The binder covers a surface of a bacterial DUF2203 domain-containing protein where a helical face, part hydrophobic and part charged, meets a strand and its adjoining loop.

Target sequence: MSKKRFTLTEARSLLPEVRRITAEASRTVDALVREIQSVSEDDSRRKALDREYAREVRTWAETIVALGCEVKGVFLVDFDNGQGYYCWKWPETDVDHFHGYEEGFGGRLRIN

Starting minibinder, 90 residues: MTLKEFLEIVKNRQFREFIKVELEELAPEAIKLIRKLKKKGLSKEEIFKKLKSRFSFFEAFLAEFSGTPGAEEFYDSFLRNLVEEVFEER

This is the structural model for those sequences.
């Protein structure tokens, strides 16, 4: 998988596709989380639900990476620009934040 | 095995930081449960089994993202170490 570097314009242009993919995944994951929370800790169905959850998150992550992005958490997407990351978190409507390679997603700052 | 050793065997390198972040978020929740159960008088082994049941989704997450059969062994060790740490508190 080749490493992609993005300008801000390129990241913003790709975002509708990233959002579409993430919106679909989030609906499935949200339904699974609700079901997991409704069963007891000892329920025999829990292992299968847990595996389905993990597989759906994995499928989302692989799809995002295939577009050239990096994943930094569940529904957290980074666009490498060579100096740091333009970053996006579901359900944000635009790519409006940036963080350095060392600062992590939690230290991100708004782009003006 | 240690967290560092486990992360080195994670075949999908772009997921190593993702896994690390998720484990670091899990640990405080696990510690809260361990403390509660210790106050109720449960043994280390009873607590470990409760942790495995309570956080079973995380074991599935590790297996899926690491691509290695060693994920269960690592996860068991990780949880047992948290139990030991709580029992060693002053």
């Amino acid at each position: 998988m080749s490493k992609k570097r993005f300008t801000l314009t390129e990241a913003r242009s790709l975002l509708p596709e990233v959002r579409r993919i993430t919106a679909e995944a989030s609906r499935t994951v949200d339904a699974l989380v609700r079901e997991i929370q409704s069963v007891s800790e000892d329920d025999s169905r829990r292992k299968a639900l847990d595996r389905e959850y993990a597989r759906e998150v994995r499928t989302w992550a692989e799809t995002i990476v295939a577009l050239g992005c990096e994943v930094k958490g569940v529904f957290l997407v980074d666009f490498d620009n060579g100096q740091g990351y333009y970053c996006w978190k579901w359900p944000e409507t635009d790519v409006d934040h940036f963080h350095g390679y060392e600062e992590g997603f939690g230290g991100r700052l708004r782009i003006n | 095995m240690t967290l560092k050793e486990f992360l080195e065997i994670v075949k999908n390198r772009q997921f190593r930081e993702f896994i690390k972040v998720e484990l670091e978020e899990l640990a405080p929740e696990a510690i809260k449960l361990i403390r509660k159960l210790k106050k109720k008088g449960l043994s280390k082994e009873e607590i470990f089994k409760k942790l495995k049941s309570r956080f079973s989704f995380f074991e599935a997450f590790l297996a899926e993202f690491s691509g290695t059969p060693g994920a269960e062994e690592f996860y068991d060790s990780f949880l047992r170490n948290l139990v030991e740490e709580v029992f060693e508190e002053r």

Every structure here is predicted, and every binding outcome is inferred from those models rather than measured.

At the start, the binder's third helix lies along target Asp50, Ala54, Val57 and Arg58, while its second helix reaches target Val65, Val71, Gly73 and Val74. Residues below are the binder's unless assigned to the target.

## Round 1: Phe57 and Glu64

With glutamine in place of Phe57 and lysine in place of Glu64, predicted binding weakens relative to the start. Phe57 lay against target Asp50, and Glu64 formed a salt bridge with target Arg58. Lysine might repel that arginine, but the variant cannot be placed reliably, so the starting design remains the running best.

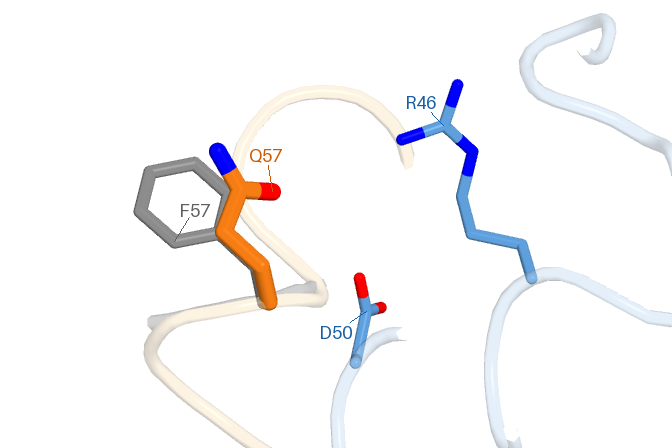
Glutamine (orange) in place of Phe57 (gray), overlaid on the earlier pose beside target Arg46 and Asp50 (blue). The close-ups each come from a single predicted structure, whose polar contacts are dashed; some don't hold up in repeat predictions, and the text doesn't count them.

## Round 2: Val21 and Phe61

The binder takes asparagine in place of Val21 and valine in place of Phe61, and the predicted outcome is an improvement. Val21 had no lasting partner, whereas Asn21 hydrogen-bonds to the backbone of target Lys72. Val61 settles against target Ala54, which the bulky ring only grazed, and Phe65 gains target Ala61. Either substitution could be responsible, and both are kept.

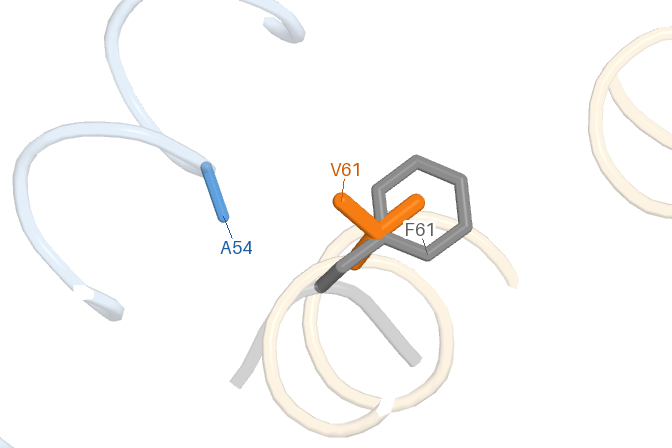
Valine in place of Phe61, beside target Ala54.

## Round 3: Phe57

Consider tyrosine in place of Phe57, which is predicted to improve binding. In the running best, phenylalanine rests on target Tyr53. Tyrosine adds target Val33 and Ile36, plus a backbone hydrogen bond to target Asp50. The ring seems better seated in this hydrophobic patch, and it is carried forward.

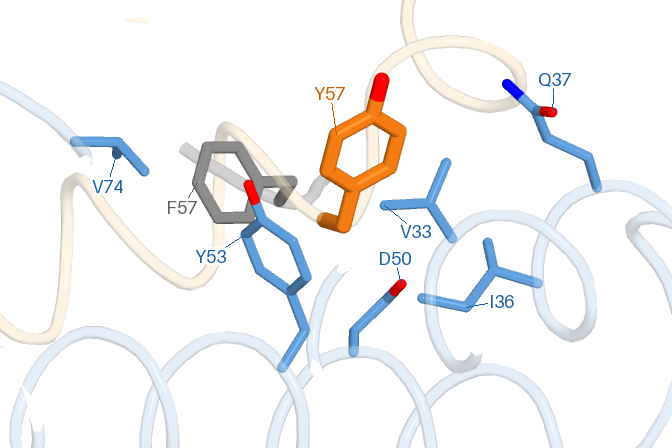
Tyrosine in place of Phe57, among target Val33, Ile36, Asp50 and Tyr53.

## Round 4: Phe58 and Thr68

Once it has lysine in place of Phe58 and serine in place of Thr68, the binder is expected to bind more tightly. Neither position steadily touches the target before or after, so the contacts do not explain the gain. Both substitutions stay.

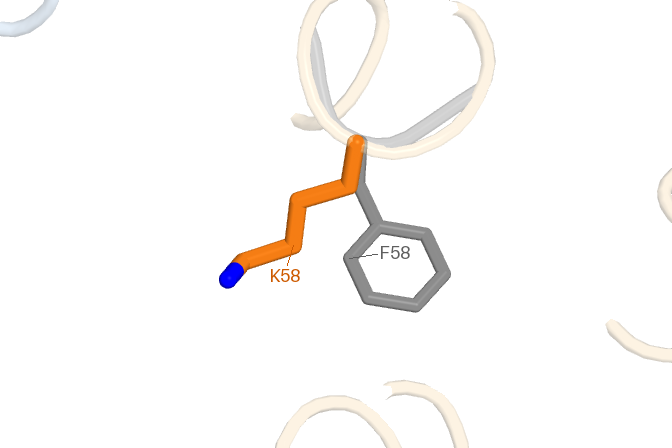
Lysine in place of Phe58, with no target residue near enough to draw.

## Round 5: Phe18 and Asn21

With glutamine in place of Phe18 and threonine in place of Asn21, predicted binding is greatly weakened. Phe18 spans target Val71 through Val74, but glutamine loses both valines. Threonine preserves the hydrogen bond to target Lys72, so lost hydrophobic packing is the likelier cause, though it is not isolated here. Neither is kept.

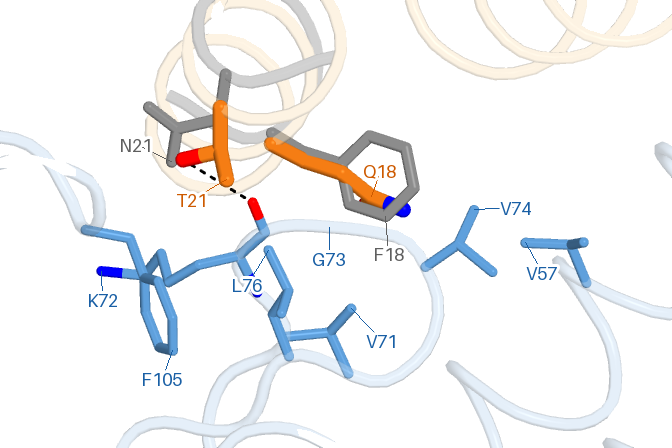
Glutamine in place of Phe18 and threonine in place of Asn21, along target Val71 through Val74 and Leu76.

## Round 6: Glu17 and Glu64

The next variant has threonine in place of Glu17 and aspartate in place of Glu64, and the computed outcome is essentially no change. Position 17 gives up a salt bridge to target Lys72, apparently a dispensable one. The shorter aspartate leaves target Ala54 but still pairs with target Arg58. The running best stands.

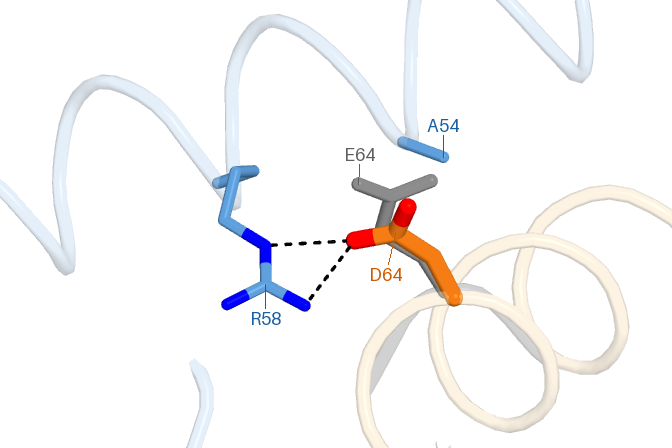
Aspartate in place of Glu64, beside target Ala54 and Arg58.

## Round 7: Glu17, Phe18, Ser53 and Tyr57

Consider glutamine in place of Glu17, tyrosine in place of Phe18, glycine in place of Ser53 and glutamate in place of Tyr57, which together sharply worsen predicted binding. No trustworthy arrangement emerges. Trading the ring at 57 for an acid near target Asp50 looks unfavorable, but the four effects cannot be separated. All are dropped.

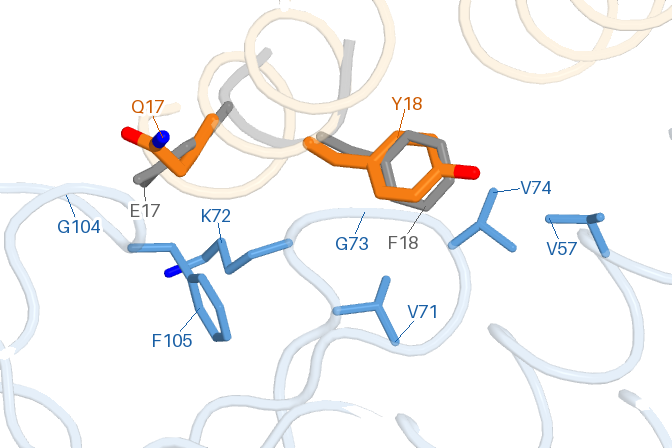
Tyrosine in place of Phe18 and glutamine in place of Glu17, overlaid on the earlier pose near target Val71 through Val74.

## Round 8: Arg54

Once histidine is in place of Arg54, the binder is modelled to bind much as before. Arginine only brushed target Gln37 and Arg46, and histidine holds no steady contact, so little seems at stake. Ser53 switches a hydrogen bond from target Arg46 to target Glu41. The running best is unchanged.

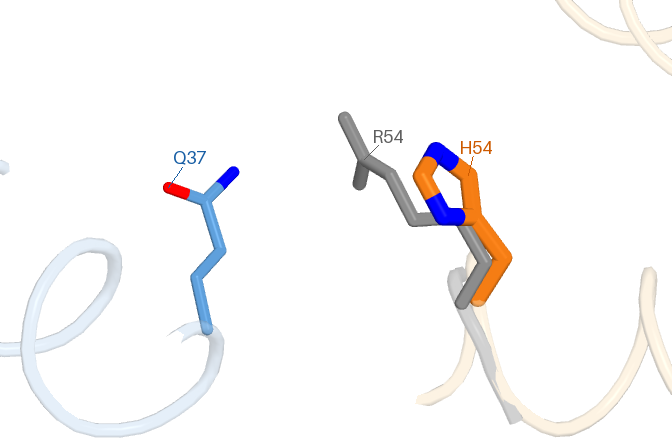
Histidine in place of Arg54, near target Gln37.

## Round 9: Phe18 and Val61

With valine in place of Phe18 and isoleucine in place of Val61, computed binding falls below the running best. Isoleucine retains the contacts with target Tyr53, Ala54 and Val57, but Val18 falls short of target Val74. This suggests that position 18 needs reach as well as hydrophobicity. The pair is discarded.

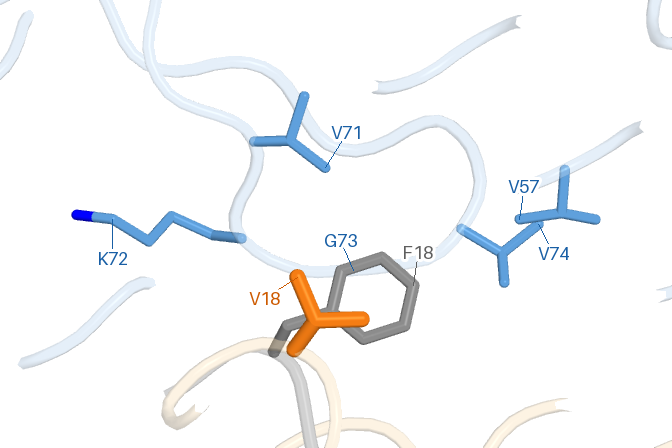
Valine in place of Phe18, beside target Val57 and Val71 through Val74.

## Round 10: Glu29

A single change is made, lysine in place of Glu29, and predicted binding is about the same. Neither side chain engages the target, which probably explains why the charge reversal is tolerated. Glu29 stays.

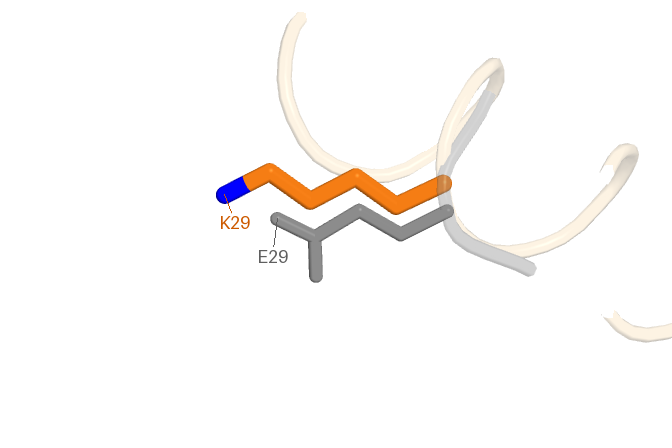
Lysine in place of Glu29, with no target residue close enough to show.

## Round 11: Glu25, Leu33, Arg54 and Glu59

Consider methionine in place of Glu25, phenylalanine in place of Leu33, histidine in place of Arg54 and leucine in place of Glu59, which together improve predicted binding. Met25 gains a glancing contact with target Leu76, and the other new residues have no persistent target partner. The contacts leave the gain largely unexplained. All four join the running best.

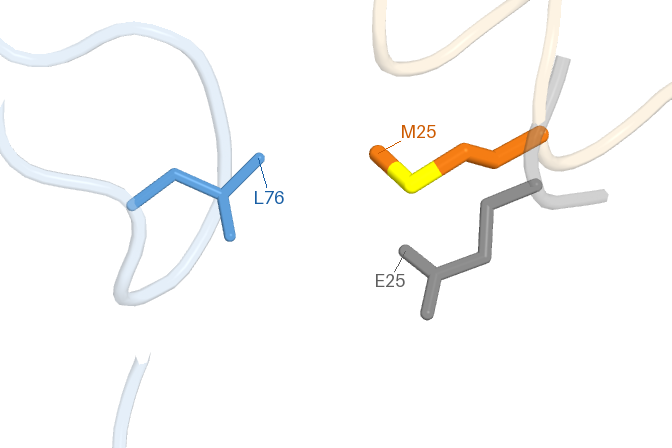
Methionine in place of Glu25, near target Leu76.

## Round 12: Phe18

Once tyrosine is in place of Phe18, the binder is predicted to bind far more loosely. The ring keeps target Lys72 and Gly73 but loses target Val71 and Val74, as glutamine did. Here the substitution stands alone, and the added hydroxyl presumably fits poorly among these nonpolar side chains. Phe18 is retained.

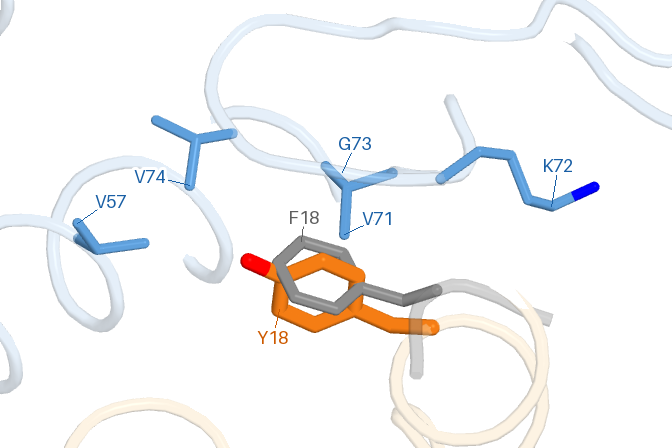
Tyrosine in place of Phe18, beside target Val57 and Val71 through Val74.

## Round 13: Gln14, Ser56, Tyr57 and Ala60

With glutamate in place of Gln14, arginine in place of Ser56, phenylalanine in place of Tyr57 and valine in place of Ala60, modelled binding weakens. Ser56 hydrogen-bonded to target Arg46 and Asp50; arginine pairs with the aspartate but brings two positive charges together. Position 57 loses its backbone hydrogen bond, while Glu14 still meets target Val65 and Val60 adds packing. The disturbed polar contacts may outweigh that addition, and nothing is kept.

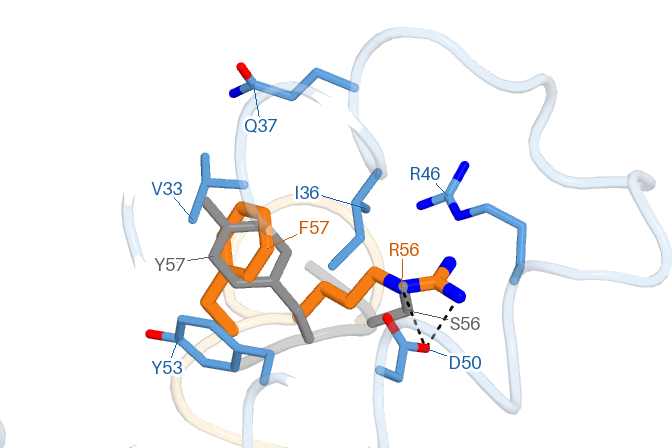
Phenylalanine in place of Tyr57 and arginine in place of Ser56, among target Val33, Ile36, Arg46, Asp50 and Tyr53.

## Round 14: Glu64

The binder receives glutamine in place of Glu64, and the predicted outcome is little change. The salt bridge to target Arg58 goes, but the amide still lies against that residue and hydrogen-bonds to the backbone of target Ala54. This may compensate, as may Glu17 pairing with target Lys72. Glu64 remains.

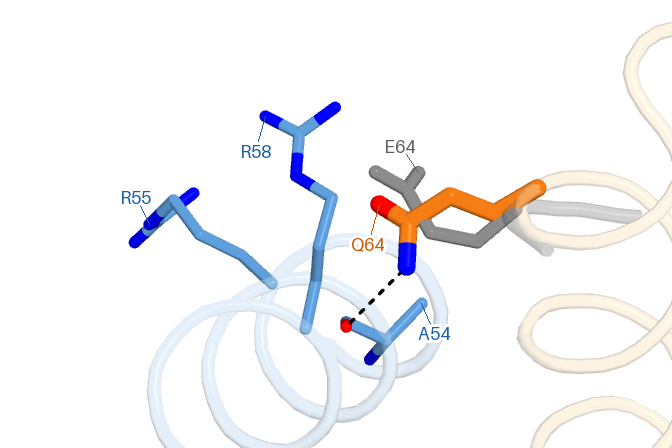
Glutamine in place of Glu64, beside target Ala54, Arg55 and Arg58.

## Round 15: Ser56

Consider glutamine in place of Ser56, which is expected to worsen binding. Serine's hydrogen bonds to target Arg46 and Asp50 give way to faint contact, and Tyr57 loses its backbone bond to that aspartate. Glutamine is polar too, but seems too long for this geometry. Serine stays.

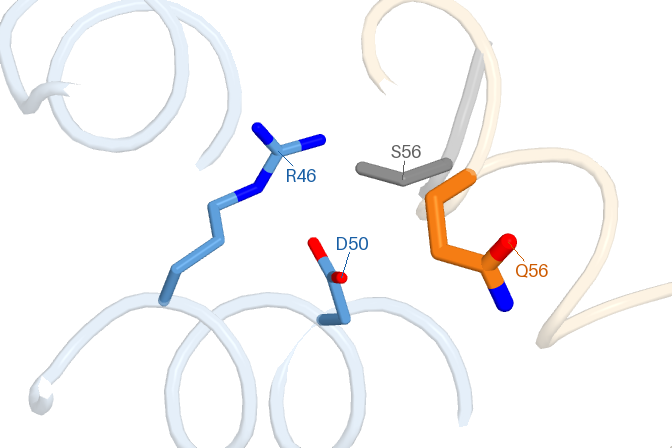
Glutamine in place of Ser56, beside target Arg46 and Asp50.

## Round 16: Met25 and Phe65

Once it carries isoleucine in place of Met25 and glutamine in place of Phe65, the binder is predicted to hold more loosely. Position 25 skims target Leu76 either way. Gln65, however, abandons the ring's packing against target Val57, Arg58 and Ala61, the more plausible source of the decline. Both are dropped.

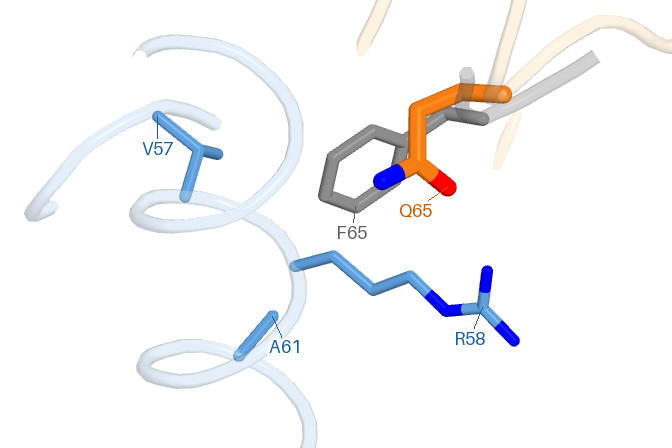
Glutamine in place of Phe65, near target Val57, Arg58 and Ala61.

## Round 17: Phe18, Asn21, Ser56 and Phe65

With glutamate in place of Phe18, methionine in place of Asn21, proline in place of Ser56 and isoleucine in place of Phe65, predicted binding is far weaker than the running best. The complex is too uncertain to read contacts from. Losing aromatic packing and hydrogen-bonding side chains could contribute, as could proline within a helix. The variant is set aside.

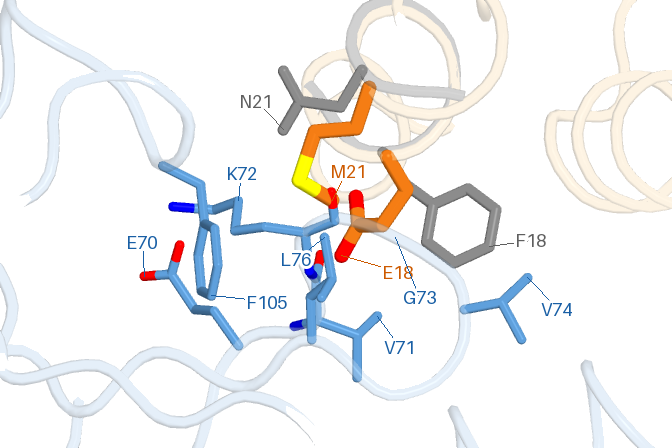
Glutamate in place of Phe18 and methionine in place of Asn21, overlaid on the earlier pose near target Glu70 through Val74.

## The resulting design

The overall best comes from round 11: MTLKEFLEIVKNRQFREFIKNELEMLAPEAIKFIRKLKKKGLSKEEIFKKLKSHFSYKLAVLAEFSGSPGAEEFYDSFLRNLVEEVFEER

It carries Asn21, Met25, Phe33, His54, Tyr57, Lys58, Leu59, Val61 and Ser68. Its interface is confidently modelled, and its predicted binding is far better than the start's.

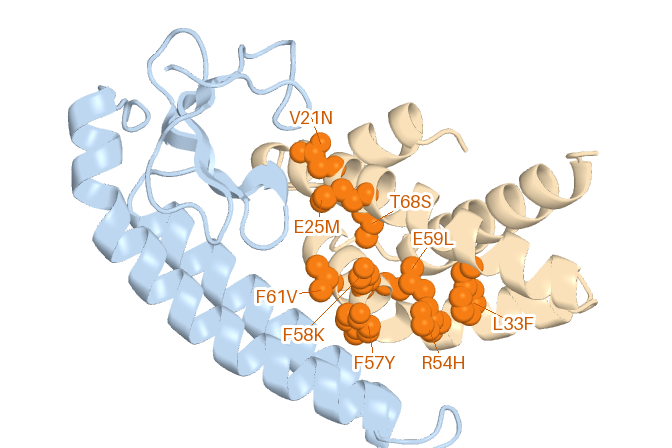
The final complex, with the target pale blue, the binder pale orange and side chains that differ from the start as orange spheres.

On the binder's second helix, the predictions favor phenylalanine at 18, spread across target Val71 through Val74, and a small polar residue at 21 that bonds to the backbone of target Lys72.

On the third helix, they favor serine at 56 for target Arg46 and Asp50, and tyrosine at 57 for target Val33, Ile36 and Tyr53. Compact valine at 61 and phenylalanine at 65 cover the surface around target Val57, though neither is tested alone. Position 64, facing target Arg58, accepts glutamate, aspartate or glutamine.

The predictions argue against tyrosine at 18 and long side chains at 56. Less certainly, since the evidence comes from combined substitutions, they also disfavor small or polar residues at 18, losing the ring at 57 or 65, and a positive charge at 64.